Antibody Fv design against a streptococcal bacteriocin immunity protein

The starting design was an antibody Fv that sat on a mostly helical face of a bacteriocin immunity protein from Streptococcus, with its heavy-chain loops making most of the contact. All structures were computed, and each mutation's effect was inferred from the predicted interface rather than measured.

Target: MEKKRQRLYDVIRQAYDYPENRENVALSQLLLAASNRLIKHSNPLLVAYQLNQDVDNYLLDNDILLPKSLCRFKQSLEKYILEEASSV

Starting design: VH: EVQLVQSGAEVKKPGESLKISCKGSGYDFRFYFIGWVRQMPGKGLEWMGDISPGYSQITYSEKFKVQVTISADKSISTAYLQWSSLKASDTAMYYCARELDPTDYGIPSALDYWGQGTLVTVSS VL: DIVMTQTPLSLSVTPGQPASISCRSSQSLDQSGGLTYLHWYLQKPGQSPQLLIYKISNRASGVPDRFSGSGSGTDFTLKISRVEAEDVGVYYCSQSNGYHTTFGQGTKVEIK

Here is the predicted structure of the unmutated complex.
Amino acid sequence: MEKKRQRLYDVIRQAYDYPENRENVALSQLLLAASNRLIKHSNPLLVAYQLNQDVDNYLLDNDILLPKSLCRFKQSLEKYILEEASSV
Amino acid sequence: EVQLVQSGAEVKKPGESLKISCKGSGYDFRFYFIGWVRQMPGKGLEWMGDISPGYSQITYSEKFKVQVTISADKSISTAYLQWSSLKASDTAMYYCARELDPTDYGIPSALDYWGQGTLVTVSS
Amino acid sequence: DIVMTQTPLSLSVTPGQPASISCRSSQSLDQSGGLTYLHWYLQKPGQSPQLLIYKISNRASGVPDRFSGSGSGTDFTLKISRVEAEDVGVYYCSQSNGYHTTFGQGTKVEIK
Repeated sequence: MEKKRQRLYDVIRQAYDYPENRENVALSQLLLAASNRLIKHSNPLLVAYQLNQDVDNYLLDNDILLPKSLCRFKQSLEKYILEEASSV
Repeated sequence: EVQLVQSGAEVKKPGESLKISCKGSGYDFRFYFIGWVRQMPGKGLEWMGDISPGYSQITYSEKFKVQVTISADKSISTAYLQWSSLKASDTAMYYCARELDPTDYGIPSALDYWGQGTLVTVSS
Repeated sequence: DIVMTQTPLSLSVTPGQPASISCRSSQSLDQSGGLTYLHWYLQKPGQSPQLLIYKISNRASGVPDRFSGSGSGTDFTLKISRVEAEDVGVYYCSQSNGYHTTFGQGTKVEIK
């Protein structure tokens, strides 16, 4: 069972629940790229790690403080990374 | 086991300051919003606002926005609710509660664990 | 802000009989793009509130299957198939949209 893959799909889907995230072209492209890597059988933990870095870089490149909609996503993503990294 | 333990009951006079606390244990405090809920004597529940301790992201209900300050110290897994000048109308029970994390349940903003409450009495 | 209105505000039930509580929102919860959900809480006498039902129909951990939730749009219902003495308390619906939470006024349930 790909429980780890399904958890990450759920995290990405929840980011789209916020209109300001799904209507943001740059962010939507990052989320879509991560989803495509999951579909193509990339390691879910590596996909999550790269997505987390890409969002951090997006915020830095645009000098943006973390809005609540992305805060919820980042919390879920970082919790996923921590828990799946320690489940060996 | 997940627990939220609040500071003890307070008896105060109008004009005094107050800071009450909510300490989380049994989970990673950084990853969950903590909300504050007021219940005036004999009345229903009112959401006051919440905080993400990991990111210091704070949201206030419009009703409470200028009346209280929400904060947290993630190094001691503690959230705070604070008044600079209490009024008699602040007499109430105050609850903290942890928000469900979408990663575990797929749903934001349900409050799955609640503290025991802090009774604040403000009278002359 | 979304206003949540509960009916009835008070309910007296014979033990073993069903009970039903309605919650109405001031605007449709379906239109949030999947963001806004309806939850139910129980506050037993002298206790903190506890989560009962989340996301309309999902029971929280440890909640008996005699509790069920349903609804869509603006109209939501909590049902108790057979009320027991331990079910006494005040029931609150709430909506949460990821930014703000609002509660209904509460419905007091008593044993008759």

Binder residues carry H: or L: for the heavy or light chain, and target residues have no prefix. Numbering is sequential along each chain.

H:F33 lay against K68, C71, R72 and Q75, between salt bridges from H:D50 to K68 and from H:E99 to R72. H:F31 and H:Y55 covered more of the same helix, while L:Y99 reached Y18, E20 and K68.

Candidate 1 was H:T103G/L:G33D, and the predicted outcome was a large loss of affinity. H:T103 in CDR-H3 had touched V11 and hydrogen-bonded to the S76 backbone, while L:G33 in CDR-L1 had grazed D17 and R22. The mutant could not be placed reliably. Glycine may have loosened the loop, or aspartate may have been repelled by D17.

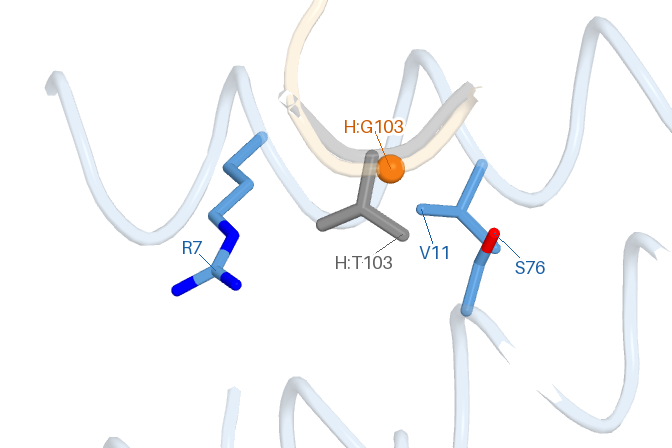
H:T103G near R7, V11 and S76, with the old side chain gray, the new one orange and target residues blue. Only one of the repeated predictions is pictured each time, with dashes for its possible hydrogen bonds; the text counts only contacts that most of the models share.

Following H:R30N/H:F33M/H:Q57D/L:G98Y, candidate 2 was expected to bind far less tightly than the starting design, and its pose was uncertain. It gave up the central H:F33 ring and put a charge at H:57, which had rested against K68 and C71. H:R30 and L:G98 had made only glancing contact, although tyrosine may have been too bulky beside Y18 and R72.

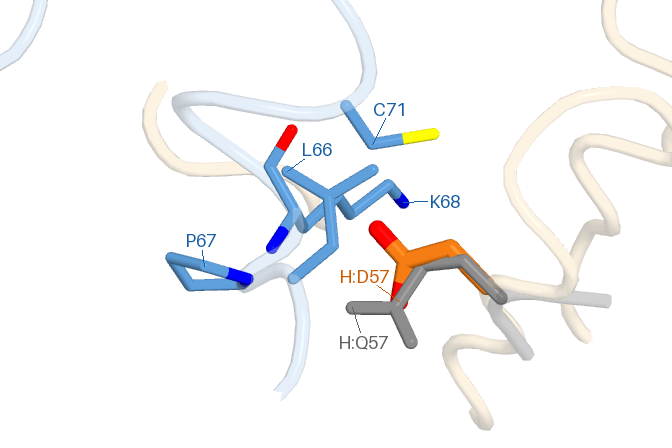
H:Q57D, laid onto the earlier pose, near L66, P67, K68 and C71.

With H:P108L/L:N97D in candidate 3, predicted engagement with the target was enhanced. H:P108 in CDR-H3 had leaned on R72, which leucine only brushed, and L:97 in CDR-L3 made no lasting contact before or after. The contacts did not explain the gain, though replacing proline may have let the loop settle differently. This became the best design so far.

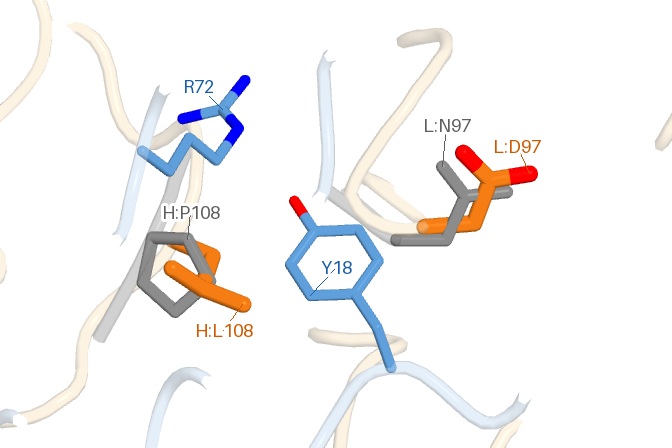
H:P108L/L:N97D with Y18 and R72.

Candidate 4 added H:L100I/H:D101E in CDR-H3 and was modelled as a tighter partner. H:100 had no consistent target contact in either form. H:D101 by now formed a salt bridge with K79, which glutamate kept, perhaps at a more comfortable reach. Elsewhere, H:E99 gained packing against R72, as did L:Y99 against K68. Both mutations were carried forward.

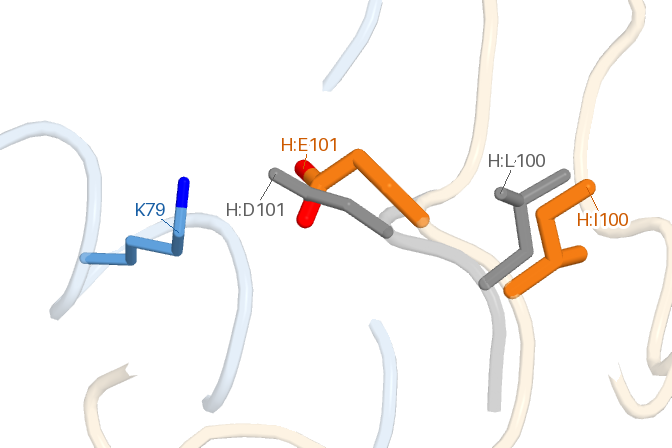
H:L100I/H:D101E with K79.

For candidate 5, H:F31Y/H:S52F/H:P102S/H:G106K, the computed verdict was greatly reduced binding. The pose shifted, and H:Y31 lost the packing that phenylalanine had made with E78, K79 and L82. H:F52 traded a hydrogen bond to Q75 for contact with C71, R72 and Q75, H:S102 left Q14, and H:K106 met P19. A large ring replacing a small CDR-H2 serine may have displaced the binder.

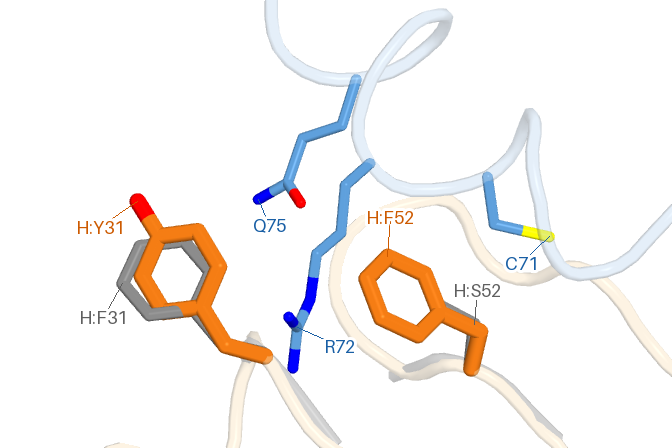
H:F31Y/H:S52F near C71, R72 and Q75, with the old binder laid onto the new pose.

With H:F33W/H:T59Q/H:D104E/H:I107D, the predicted hold of candidate 6 loosened sharply, and no dependable pose emerged. In the best design so far, H:T59 hydrogen-bonded to K68, the H:D104 backbone bonded to R13, and H:I107 nestled against Q14, Y18 and R72. Aspartate probably suited that spot poorly, and tryptophan may have overfilled the H:F33 site.

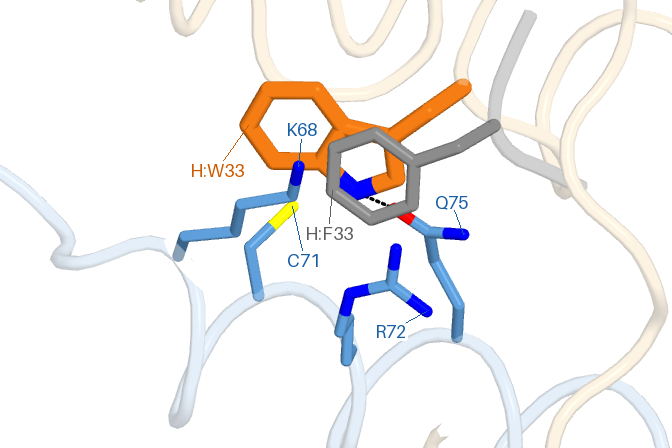
H:F33W with K68, C71, R72 and Q75.

Candidate 7 carried H:F31N/H:T59E/H:Y105W/H:I107Y, for which a large loss of affinity was predicted. Its position on the target was unresolved. The mutations removed the H:F31 ring and the hydroxyl that bonded to K68, and enlarged both the well-packed H:I107 and H:Y105, which had only skimmed R13. Lost packing and crowding were both plausible causes.

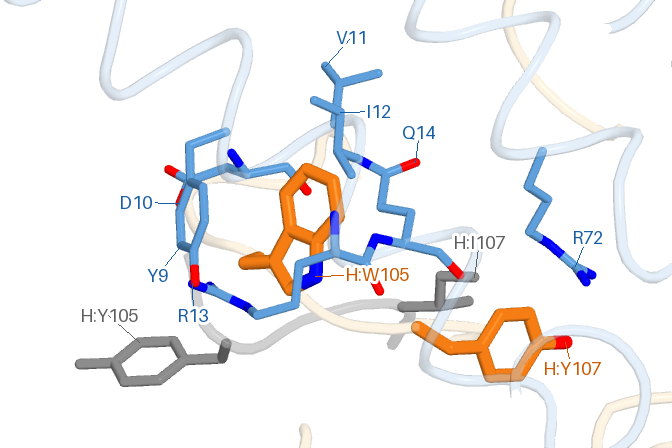
H:Y105W/H:I107Y, laid onto the earlier pose, near target residues Y9 to Q14 and R72.

Following H:R30K/H:I107V, candidate 8 was expected to bind about as tightly as the best design so far. H:30 stayed at the fringe near Q75. Valine lost Y18 but retained Q14, R72 and the backbone hydrogen bond to D17, suggesting that a smaller branched hydrophobe could do most of the job. Neither mutation was kept.

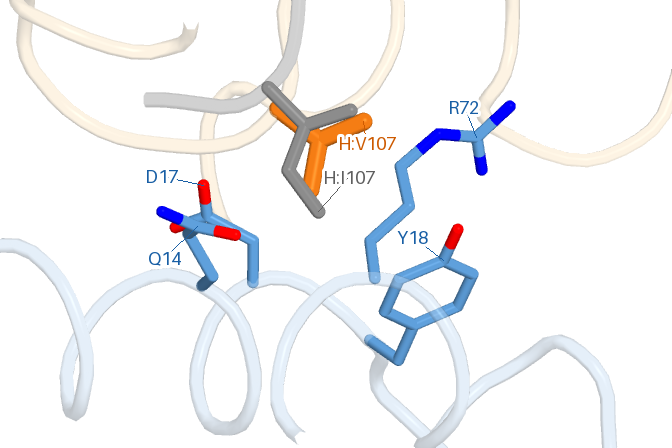
H:I107V with Q14, D17, Y18 and R72.

When candidate 9 took on H:F33W/H:Y55D/H:E99D/L:S32W, its modelled engagement was severely impaired, with no trustworthy pose. H:Y55 in CDR-H2 had covered L66, C71, K74 and Q75 and hydrogen-bonded to E78, which an aspartate would probably repel. Shortening H:E99 may have strained its salt bridge to R72, and H:F33 was again enlarged. L:S32 had lain outside the interface.

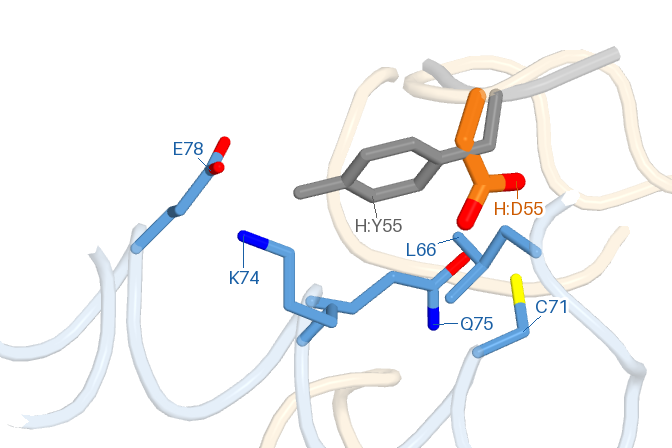
H:Y55D, laid onto the earlier pose, near L66, C71, K74, Q75 and E78.

Engineering H:F31P/H:F33Y into CDR-H1 made candidate 10 a far looser partner in the prediction. H:Y33 touched the same residues as phenylalanine had. H:P31 kept the backbone bond to Q75 but lost the packing from Q75 to L82, and H:Y32 no longer lay against K79. This pointed toward the proline, although the mutations were not tested separately.

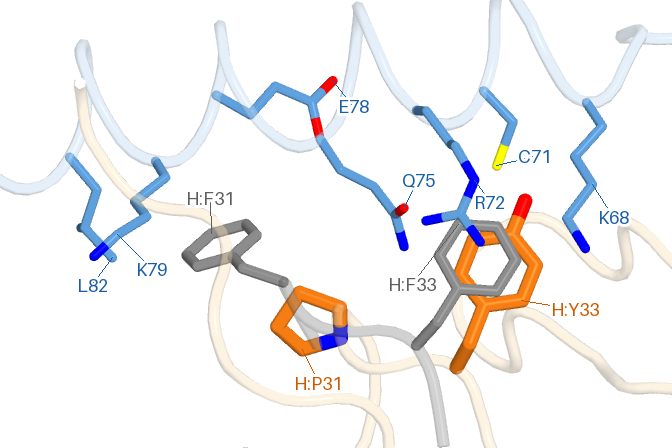
H:F31P/H:F33Y with K68, C71, R72, Q75, E78, K79 and L82.

The computed verdict on candidate 11, H:Q57A/H:I107D, was much weaker binding. Alanine lost K68 and scarcely reached C71. H:D107 gave up Q14, Y18, R72 and the backbone bond to D17. Plausibly, alanine was too short, while aspartate favored solvent over a site beside the acidic D17.

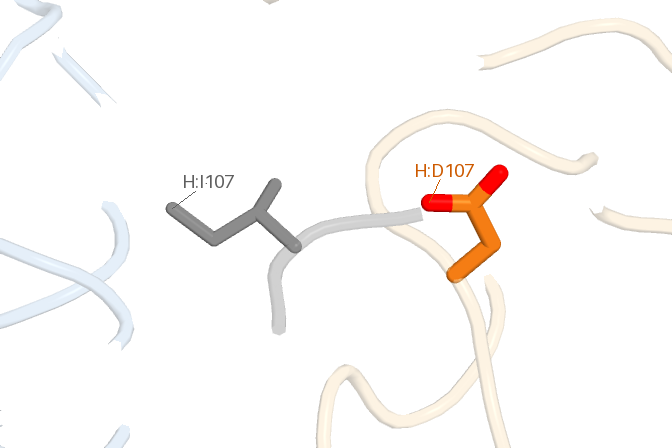
H:I107D, with the old binder laid onto the new pose and no target residue close enough to draw.

With H:R30K/H:F31Y/H:T103L/L:Y99K, the modelled hold of candidate 12 loosened greatly. H:K30 remained peripheral, and H:Y31 kept only its backbone bond to Q75. L:K99 formed a salt bridge with E20 but lost the ring's packing against Y18 and K68. H:103, by then off the target, reached R7 and Y80 as leucine. The new contacts apparently could not make up for the lost aromatic packing.

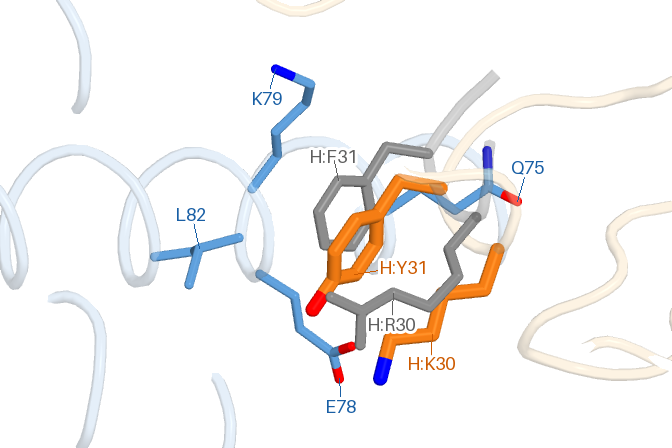
H:R30K/H:F31Y with Q75, E78, K79 and L82.

Candidate 13 was H:Q57L/H:Y105T/H:D112A/L:Q31D, and the predicted outcome was a gain of affinity. H:L57 in CDR-H2 kept K68 and C71 and added P67, a surface whose nonpolar parts should suit leucine. H:T105 still only grazed R13, and H:112 and L:31 stayed out of regular contact. H:E99 lost some packing against R72. Leucine offered the clearest explanation but was not tested alone. All four mutations entered the best design so far.

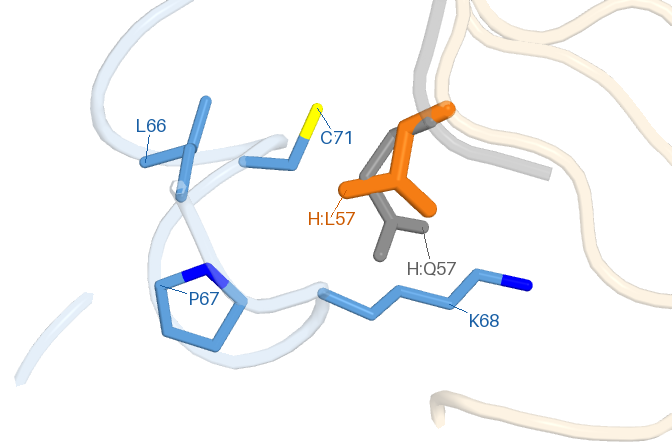
H:Q57L with L66, P67, K68 and C71.

Following H:L57F/H:I107T, candidate 14 was expected to bind less tightly. Phenylalanine reached the same residues as leucine. Threonine kept the backbone bond to D17 and touched R72 but lost Q14 and Y18, suggesting that a polar side chain fitted less well there. The pair was dropped.

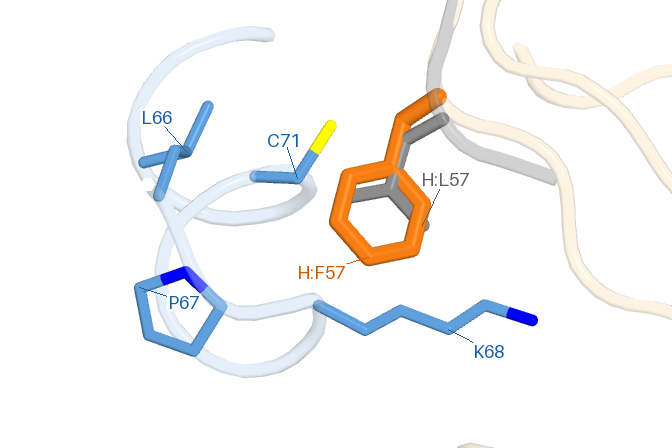
H:L57F with L66, P67, K68 and C71.

When candidate 15 took on H:Y55R/H:S109G, its predicted engagement was strongly impaired. H:R55 formed salt bridges with D56 and E78, but lost L66 and Q75 and sat near the positive K74. Glycine removed the CDR-H3 serine's hydrogen bond to R72, and the bonds from H:T59 to K68 and H:I107 to D17 also disappeared. The added charge pairs seemingly did not compensate.

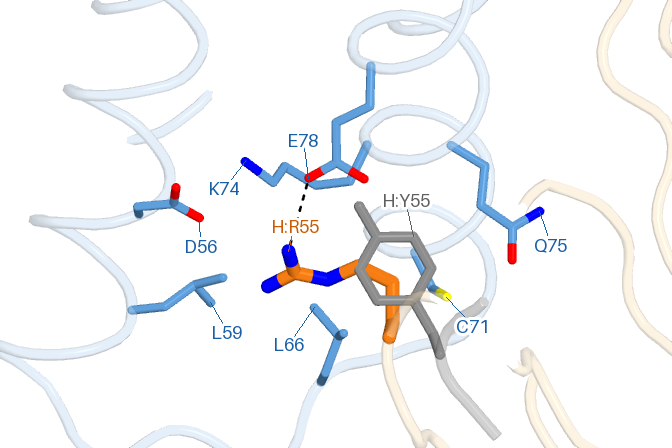
H:Y55R with D56, L66, C71, K74, Q75 and E78.

The best design overall was candidate 13, which carried H:Q57L/H:L100I/H:D101E/H:Y105T/H:P108L/H:D112A/L:Q31D/L:N97D. It had a confidently modelled interface and was predicted to bind far better than the starting design.

Final design: VH: EVQLVQSGAEVKKPGESLKISCKGSGYDFRFYFIGWVRQMPGKGLEWMGDISPGYSLITYSEKFKVQVTISADKSISTAYLQWSSLKASDTAMYYCAREIEPTDTGILSALAYWGQGTLVTVSS VL: DIVMTQTPLSLSVTPGQPASISCRSSQSLDDSGGLTYLHWYLQKPGQSPQLLIYKISNRASGVPDRFSGSGSGTDFTLKISRVEAEDVGVYYCSQSDGYHTTFGQGTKVEIK

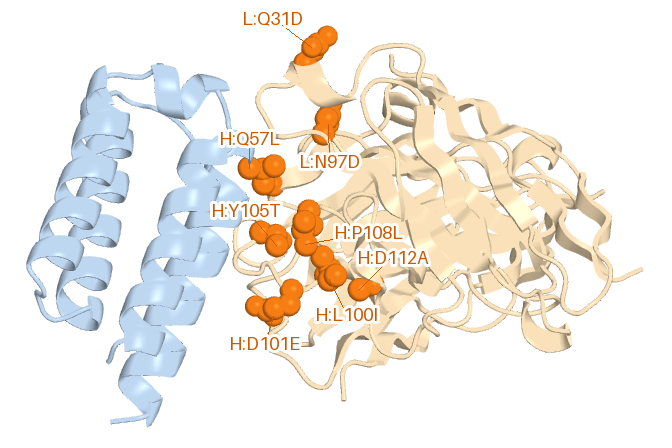
The final complex, with the target pale blue, the binder pale orange and side chains that differ from the start as orange spheres.

The predictions favored aromatic cover along the target's K68 to L82 helix: phenylalanine at H:31 and H:33, and tyrosine at H:32, H:55 and L:99. Acidic residues at H:50, H:99 and H:101 paired with K68, R72 and K79, while small hydroxyl side chains at H:52, H:59 and H:109 bonded to Q75, K68 and R72. The favored designs placed aliphatic side chains on either side, with leucine at H:57 and isoleucine at H:107, where valine also appeared tolerable.

They disfavored candidates that altered the rings at H:31, H:33, H:55 or L:99, even conservatively, put aspartate at H:57 or H:107, enlarged H:52, or traded packing for extra salt bridges. Every candidate combined mutations, so these preferences at single positions remained inferences.